# Mutating a nanobody against an anti-anti-sigma factor

Our target is an anti-anti-sigma factor from Actinophytocola.

Target sequence: MSRNTRRAVVRRESAHQHFSVLQIHERDDLEKIHPIGEIDLYTAPMLRDAIADTERRQVPNVLVDMSEVPFLALVGVQVLREANERSTDEHRRLALVAPTHPVRRVLTLTEVTDELEIYVTLPNAMSALTRV

Starting nanobody, numbered sequentially along the chain: QVKLEESGGGSVQTGGSLRLTCAASGRTDSVYLMGWFRQAPGKEREFVSGIMLRRGNTGYADSVKGRFTISRDNAKNTVDLQMNSLKPEDTAIYYCAAFNPPAWSTDEDDYDYWGQGTQVTVSS

In silico complex, binder last:
Amino acid sequence: MSRNTRRAVVRRESAHQHFSVLQIHERDDLEKIHPIGEIDLYTAPMLRDAIADTERRQVPNVLVDMSEVPFLALVGVQVLREANERSTDEHRRLALVAPTHPVRRVLTLTEVTDELEIYVTLPNAMSALTRV
Amino acid sequence: QVKLEESGGGSVQTGGSLRLTCAASGRTDSVYLMGWFRQAPGKEREFVSGIMLRRGNTGYADSVKGRFTISRDNAKNTVDLQMNSLKPEDTAIYYCAAFNPPAWSTDEDDYDYWGQGTQVTVSS
């Protein structure tokens, strides 16, 4: 399977944490944001900035792939909640791929699951974002 | 920890209707997705329909869209599958399944709890 044109965005790494956020152009109407590493007080702004970039470009479907996020702090949950609210207000879609138990556990405990579109796998999310 | 019991299966003629019910008991407050799978003779088990219990959003396999409707009754802890305009190819064992995490999946391997299955037979 060949991929369409892709753009990777690499954020500055912290001195004692390796954290990056990739932005991948999956389709004309869909961009995947792929954070790699722990999301905490210090790294959450990088995720917020990547999401904000998609908002400035008015990308209609944004997928945050959490598959390489071993830890998600409450500040990261708030970034996602606020981003989802903005997307809804502007008739754009935001969805998460959360295949790992730690991320799903935090999302359950914070009760944001009633507000967010969460999928276990990338294929499920990709399919749902085209079927609306 | 969660127990699922199906009811409502049976035999009908082509064009007929059936309503399947799945009753959940035990720690039902920890289940976020319930759905139906089916397995026809000689085929692999396939996703039919699902409903996110809190959000209420639903999903359907393409082969059943427009004919089947999934619904929930939170007071009774049940999920129903109304099956209309039944065809012989709908003949299968129908399984209720539940997924604990608050995420959508159509992959049978993700579902944690399963019923015993109920036979649906649609004759020509």

Every structure and binding effect you will see is a prediction from computer-built interfaces, and none is a measurement.

## 1. D110A

We begin in the nanobody's CDR3 loop, where Asp110 only grazes the target's Val120. With D110A, the design ranks about the same. The alanine finds no lasting contact, which suggests that the aspartate contributes little. We keep the starting design.

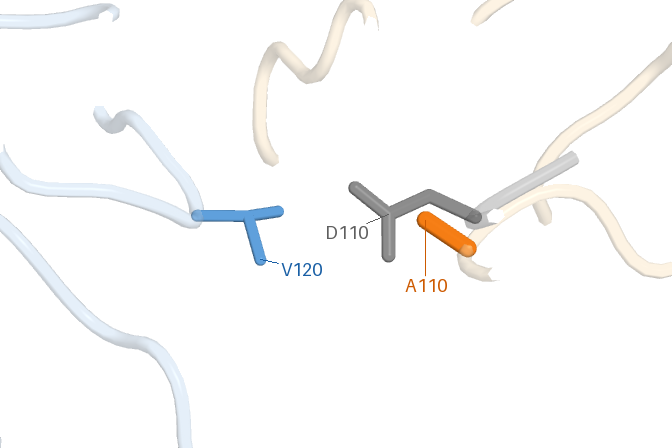
D110A beside the target's Val120, with the old side chain in gray, the new one in orange and target residues in blue. Each close-up shows one of several predicted models, with close polar atoms joined by dashes; the text goes by what most predictions agree on, which may be fewer bonds.

## 2. R55Q

Now over to CDR2, where Arg55 rests against the target's Asp114. R55Q is predicted to bind worse. The variant has no reliable pose, so we cannot read its contacts. Glutamine is shorter and neutral, and may be a poorer partner for this acidic target loop. Arginine stays.

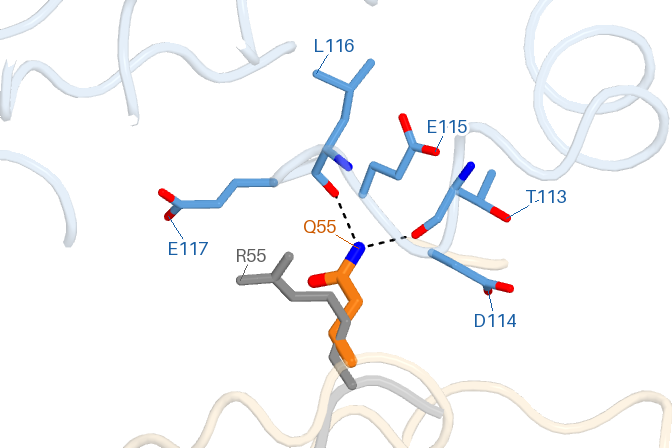
R55Q with the target's stretch from Thr113 to Glu117.

## 3. A103Q

Back in CDR3, Ala103 lies against Ile118 on a strand of the target. The calculation strongly disfavors A103Q. Again the placement of the nanobody is uncertain, but a long polar side chain may be hard to accommodate so close to that strand. We keep alanine.

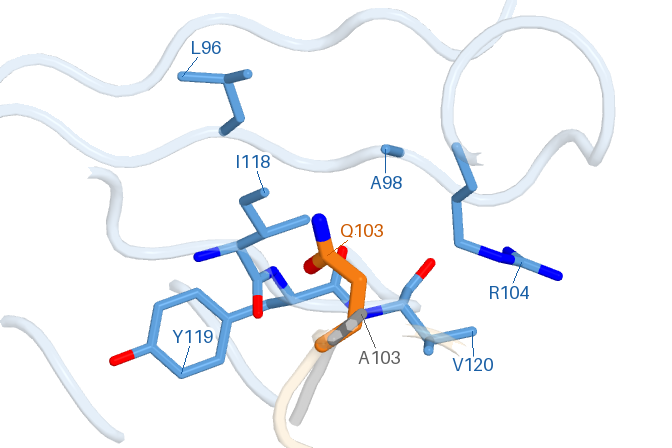
A103Q, laid onto the earlier design's pose, near the target's Arg104, Ile118, Tyr119 and Val120.

## 4. R55K

What if the nanobody's position 55 keeps its charge? R55K puts lysine in place of the arginine beside the target's Asp114. This variant ranks lower, with no dependable pose. Positive charge alone seems insufficient, and arginine's reach or broad, flat tip may matter. We leave it in place.

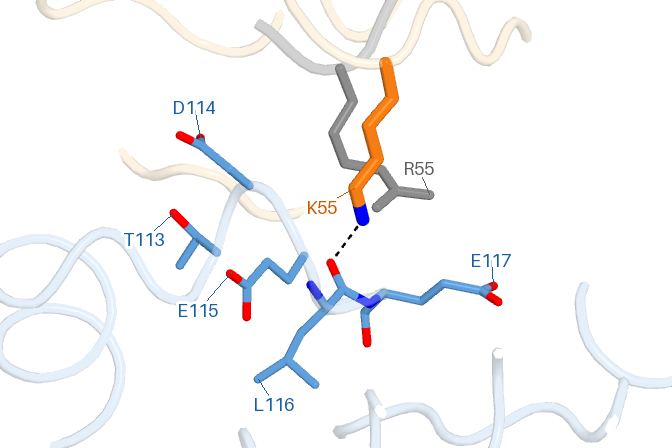
R55K alongside target residues Thr113 to Glu117.

## 5. P101E

Pro101, in CDR3, leans on Arg104 in a target helix. With P101E, the modelled interaction gets much stronger.

The glutamate still lies against that arginine, but now forms a salt bridge with it and a hydrogen bond to the target's His101. Proline's side chain can do neither, so the likely gain comes from giving this basic patch an acidic partner. This becomes the best design so far.

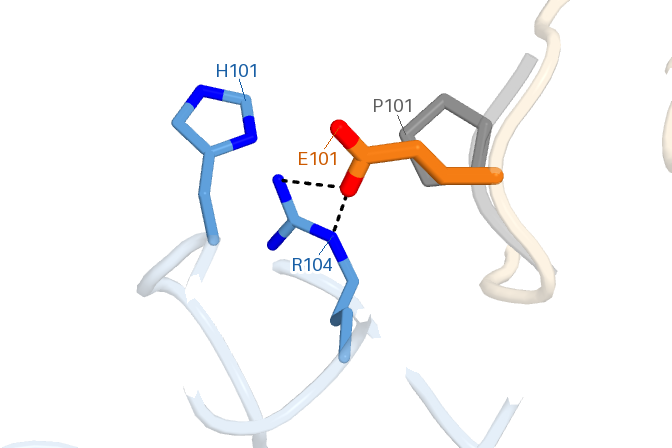
P101E with the target's His101 and Arg104.

## 6. A103F

We return to the nanobody's Ala103 and its contact with the target's Ile118, this time with A103F. The mutation is expected to hurt.

Notice that the ring keeps Ile118 and also reaches the target's Arg104 and Thr113. Touching more of the target does not guarantee a better fit, and the bulk may crowd the loop. Alanine remains.

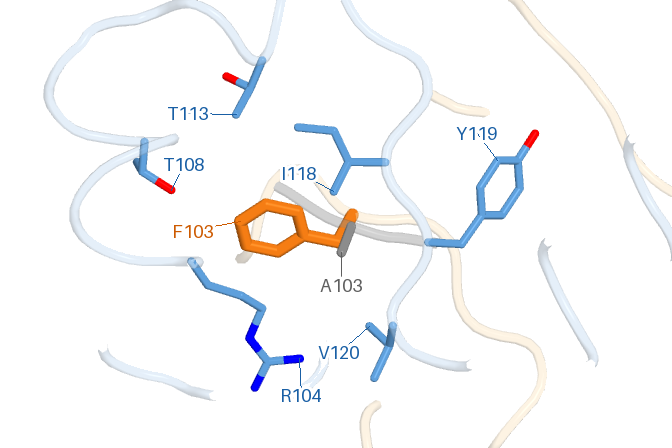
A103F among the target's Arg104, Thr108, Thr113 and Ile118 to Val120.

## 7. F99Q

Phe99, early in CDR3, sits against the target's Val120. F99Q is predicted to bind far worse. Glutamine holds no steady contact with the target, so we have probably lost a useful hydrophobic pairing, and perhaps some support for the loop. We keep the ring.

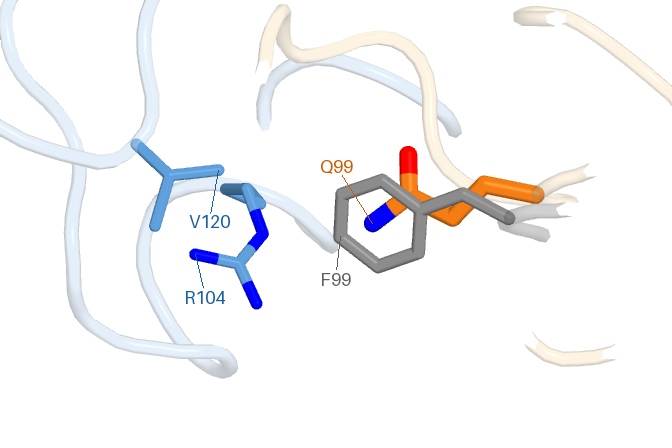
F99Q near the target's Val120 and Arg104.

## 8. Y32T + E101H

This round makes two mutations. Tyr32, in CDR1, brushes the target's Thr108 and Thr113, while Glu101 holds its His101 and Arg104. Y32T + E101H ranks far lower.

Threonine loses touch with the target. The new histidine lies against Arg104, but without the salt bridge or the hydrogen bond. Elsewhere, the nanobody's Arg55 lets go of the target's Leu116, and its Thr106 loses a hydrogen bond to Asn124. Given round 5, removing the acid is a plausible cause, though we cannot separate the mutations. Neither is kept.

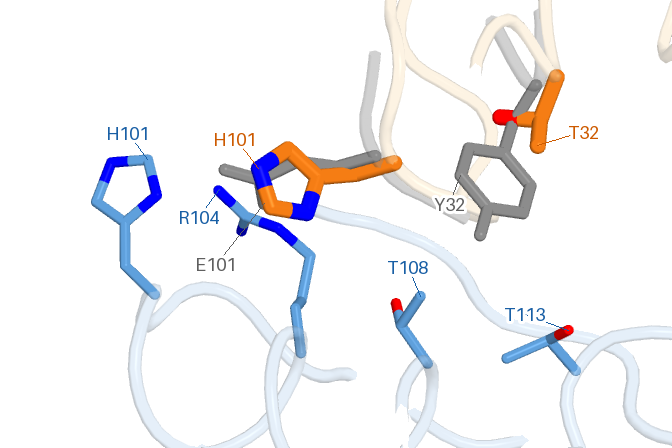
E101H and Y32T with the target's His101, Arg104, Thr108 and Thr113.

## 9. T106I

Further along CDR3, Thr106 hydrogen-bonds to Asn124 in a target helix. The modelled interaction gets weaker with T106I. A hydrogen bond to Asn124 is still present, made through the nanobody's backbone, but isoleucine has no hydroxyl to offer. A small polar side chain probably suits this neighbor better, and threonine stays.

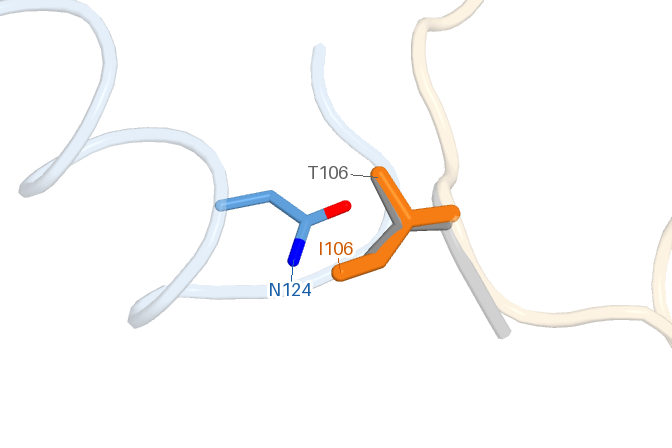
T106I beside the target's Asn124.

## 10. A103L + D110Y

Here both mutations enlarge CDR3 residues: Ala103, against the target's Ile118, and Asp110, just within reach of its Val120. The calculation disfavors A103L + D110Y.

Leucine touches the target's Pro99, Arg104, Ile118 and Val120, and tyrosine settles onto Val120. These added contacts do not explain the drop. Crowding at position 103 would fit the earlier rounds, but the tyrosine could also contribute. We drop both.

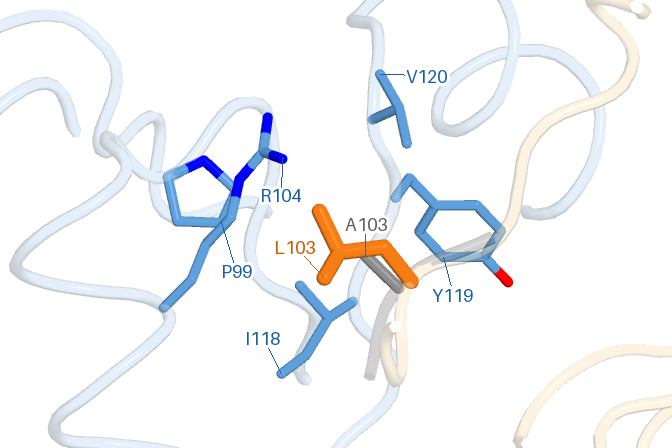
A103L among the target's Pro99, Arg104 and Ile118 to Val120.

## 11. R54I + F99L

Arg54, in CDR2, contacts the target's Asp114, and Phe99 covers its Val120. R54I + F99L is expected to hurt a great deal.

Isoleucine still touches Asp114, though without a complementary charge, and the neighboring Arg55 loses the target's Asp114 and Leu116. Leucine, although hydrophobic, fails to hold Val120. Either mutation could be responsible, and neither goes forward.

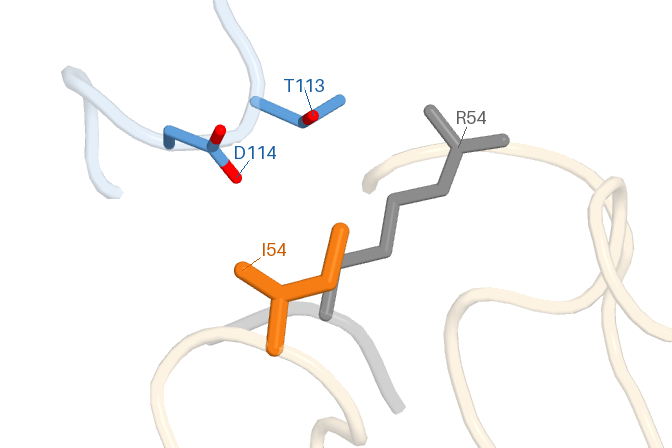
R54I with the target's Thr113 and Asp114.

## 12. P102V

Next is Pro102 in CDR3, which in the best design so far touches the target's Thr113. P102V is predicted to bind better.

Valine nestles against the target's Leu107, Thr108 and Thr113, and its backbone hydrogen-bonds to Thr108. Unlike proline, valine has a backbone NH to donate, and its branched side chain seems to suit the end of this helix. Together these probably outweigh the contact that the nanobody's Arg55 loses with Leu116. We carry Val102 forward alongside Glu101.

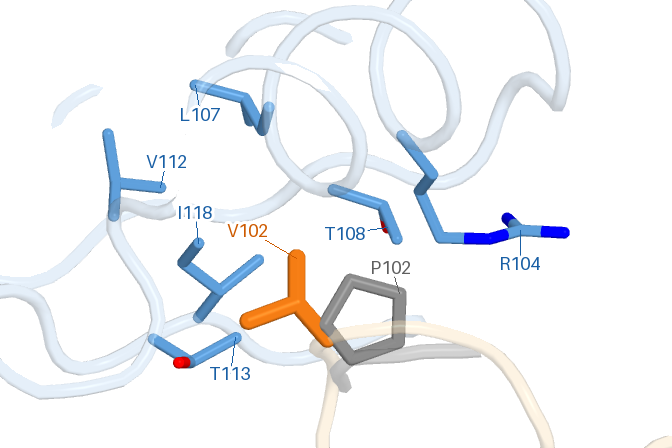
P102V amid the target's Leu107, Thr108, Thr113 and nearby residues.

## 13. F99I + T106S

We revisit Phe99, on the target's Val120, and Thr106, hydrogen-bonded to its Asn124. With F99I + T106S, the design ranks lower.

Serine preserves the hydrogen bond, and the nanobody's Ala103 picks up a contact with the target's Arg104. Isoleucine, however, makes no stable contact, just like glutamine and leucine before it. That points toward the missing ring, without clearing the serine. Both mutations are set aside.

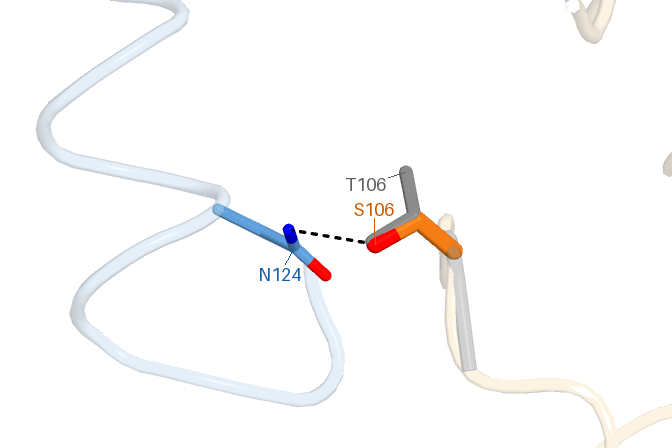
T106S next to the target's Asn124.

## 14. A103G + W104F

Now take two neighbors in CDR3. Ala103 touches the target's Ile118. Trp104 lies against its Tyr119 and Asn124, and makes backbone-to-backbone hydrogen bonds with Ile118 and Val120. The calculation favors A103G + W104F.

Phenylalanine keeps those backbone bonds and the Tyr119 contact, giving up Asn124, while glycine only skims the strand. The nanobody's Met52 now reaches Tyr119, and its Glu101 lies less snugly against the target's Arg104 but retains the salt bridge. Smaller residues may let the loop settle more comfortably, although we cannot credit either mutation alone. Both join the best design so far.

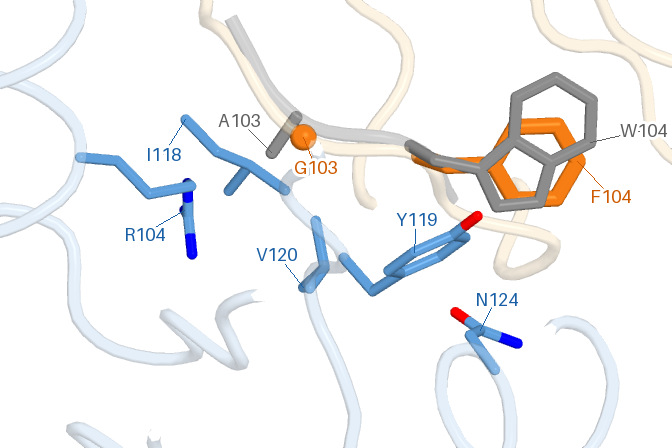
W104F and A103G with the target's Arg104, Ile118 to Val120 and Asn124.

## 15. R55K + V102S

By now the nanobody's Arg55 contacts the target's Asp114, Leu116 and Glu117, and hydrogen-bonds to the backbone of Glu115. Val102 touches the target's Leu107, Thr108, Thr113 and Ile118, with its backbone bonded to Thr108. The modelled interaction gets weaker with R55K + V102S.

Lysine keeps the bond to Glu115 and much of the surrounding contact, but loses Asp114. Serine keeps the backbone bond and adds another hydrogen bond to Thr108, yet gives up valine's nonpolar contacts. The nanobody's Met52 also leaves Tyr119. Lysine was disfavored alone in round 4, so serine's share is uncertain. We keep neither.

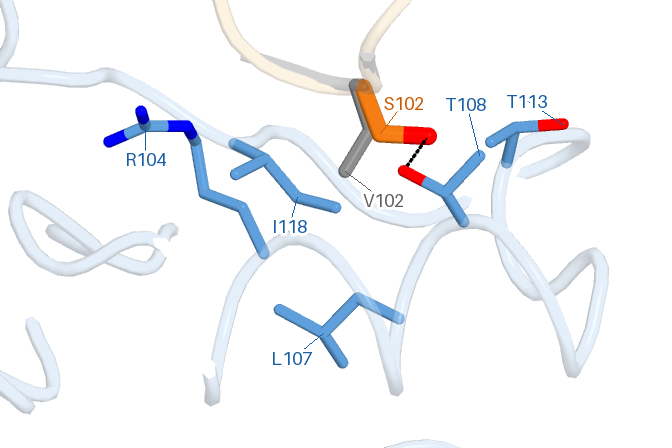
V102S with the target's Arg104, Leu107, Thr108, Thr113 and Ile118.

## What this target wants

The best design overall comes from round 14 and carries P101E + P102V + A103G + W104F. It is predicted to bind far better than the starting nanobody, with a confidently modelled interface.

Final sequence: QVKLEESGGGSVQTGGSLRLTCAASGRTDSVYLMGWFRQAPGKEREFVSGIMLRRGNTGYADSVKGRFTISRDNAKNTVDLQMNSLKPEDTAIYYCAAFNEVGFSTDEDDYDYWGQGTQVTVSS

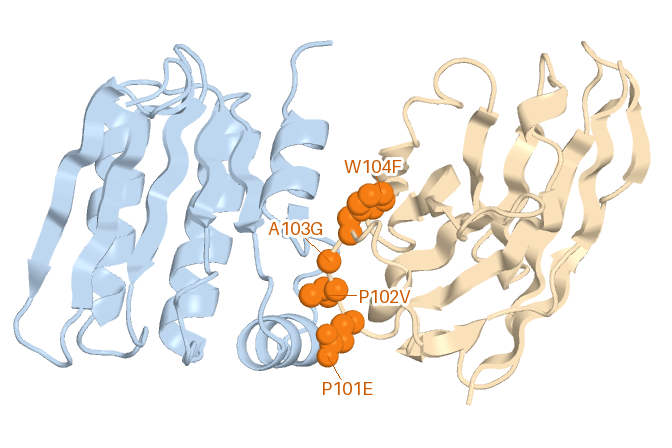
The whole final complex, with the target in pale blue, the nanobody in pale orange and side chains that differ from the start as orange spheres.

So what do the predictions favor? CDR3 carries most of the interface. They favor an acid at 101, facing the target's His101 and Arg104, and a compact hydrophobic residue with a free backbone NH at 102, by Leu107 and Thr108. They favor a very small residue at 103, together with an aromatic at 104 that meets Tyr119 while its backbone pairs with the target strand. Phenylalanine at 99 and Ser105 contact the target's Val120, and Thr106 offers a polar partner to Asn124.

Outside CDR3, the favored design retains Arg54 and Arg55 against the acidic loop around the target's Asp114, supported by Met52 on Tyr119 and Tyr32 on Thr108 and Thr113. The evidence is clearest for Arg55, which was mutated on its own.

The predictions argue against bulk at 103, losing the ring at 99 or the acid at 101, isoleucine at 106, and glutamine or lysine at 55. Above all, they favor matching each side chain's size and chemistry to its site over simply adding contacts.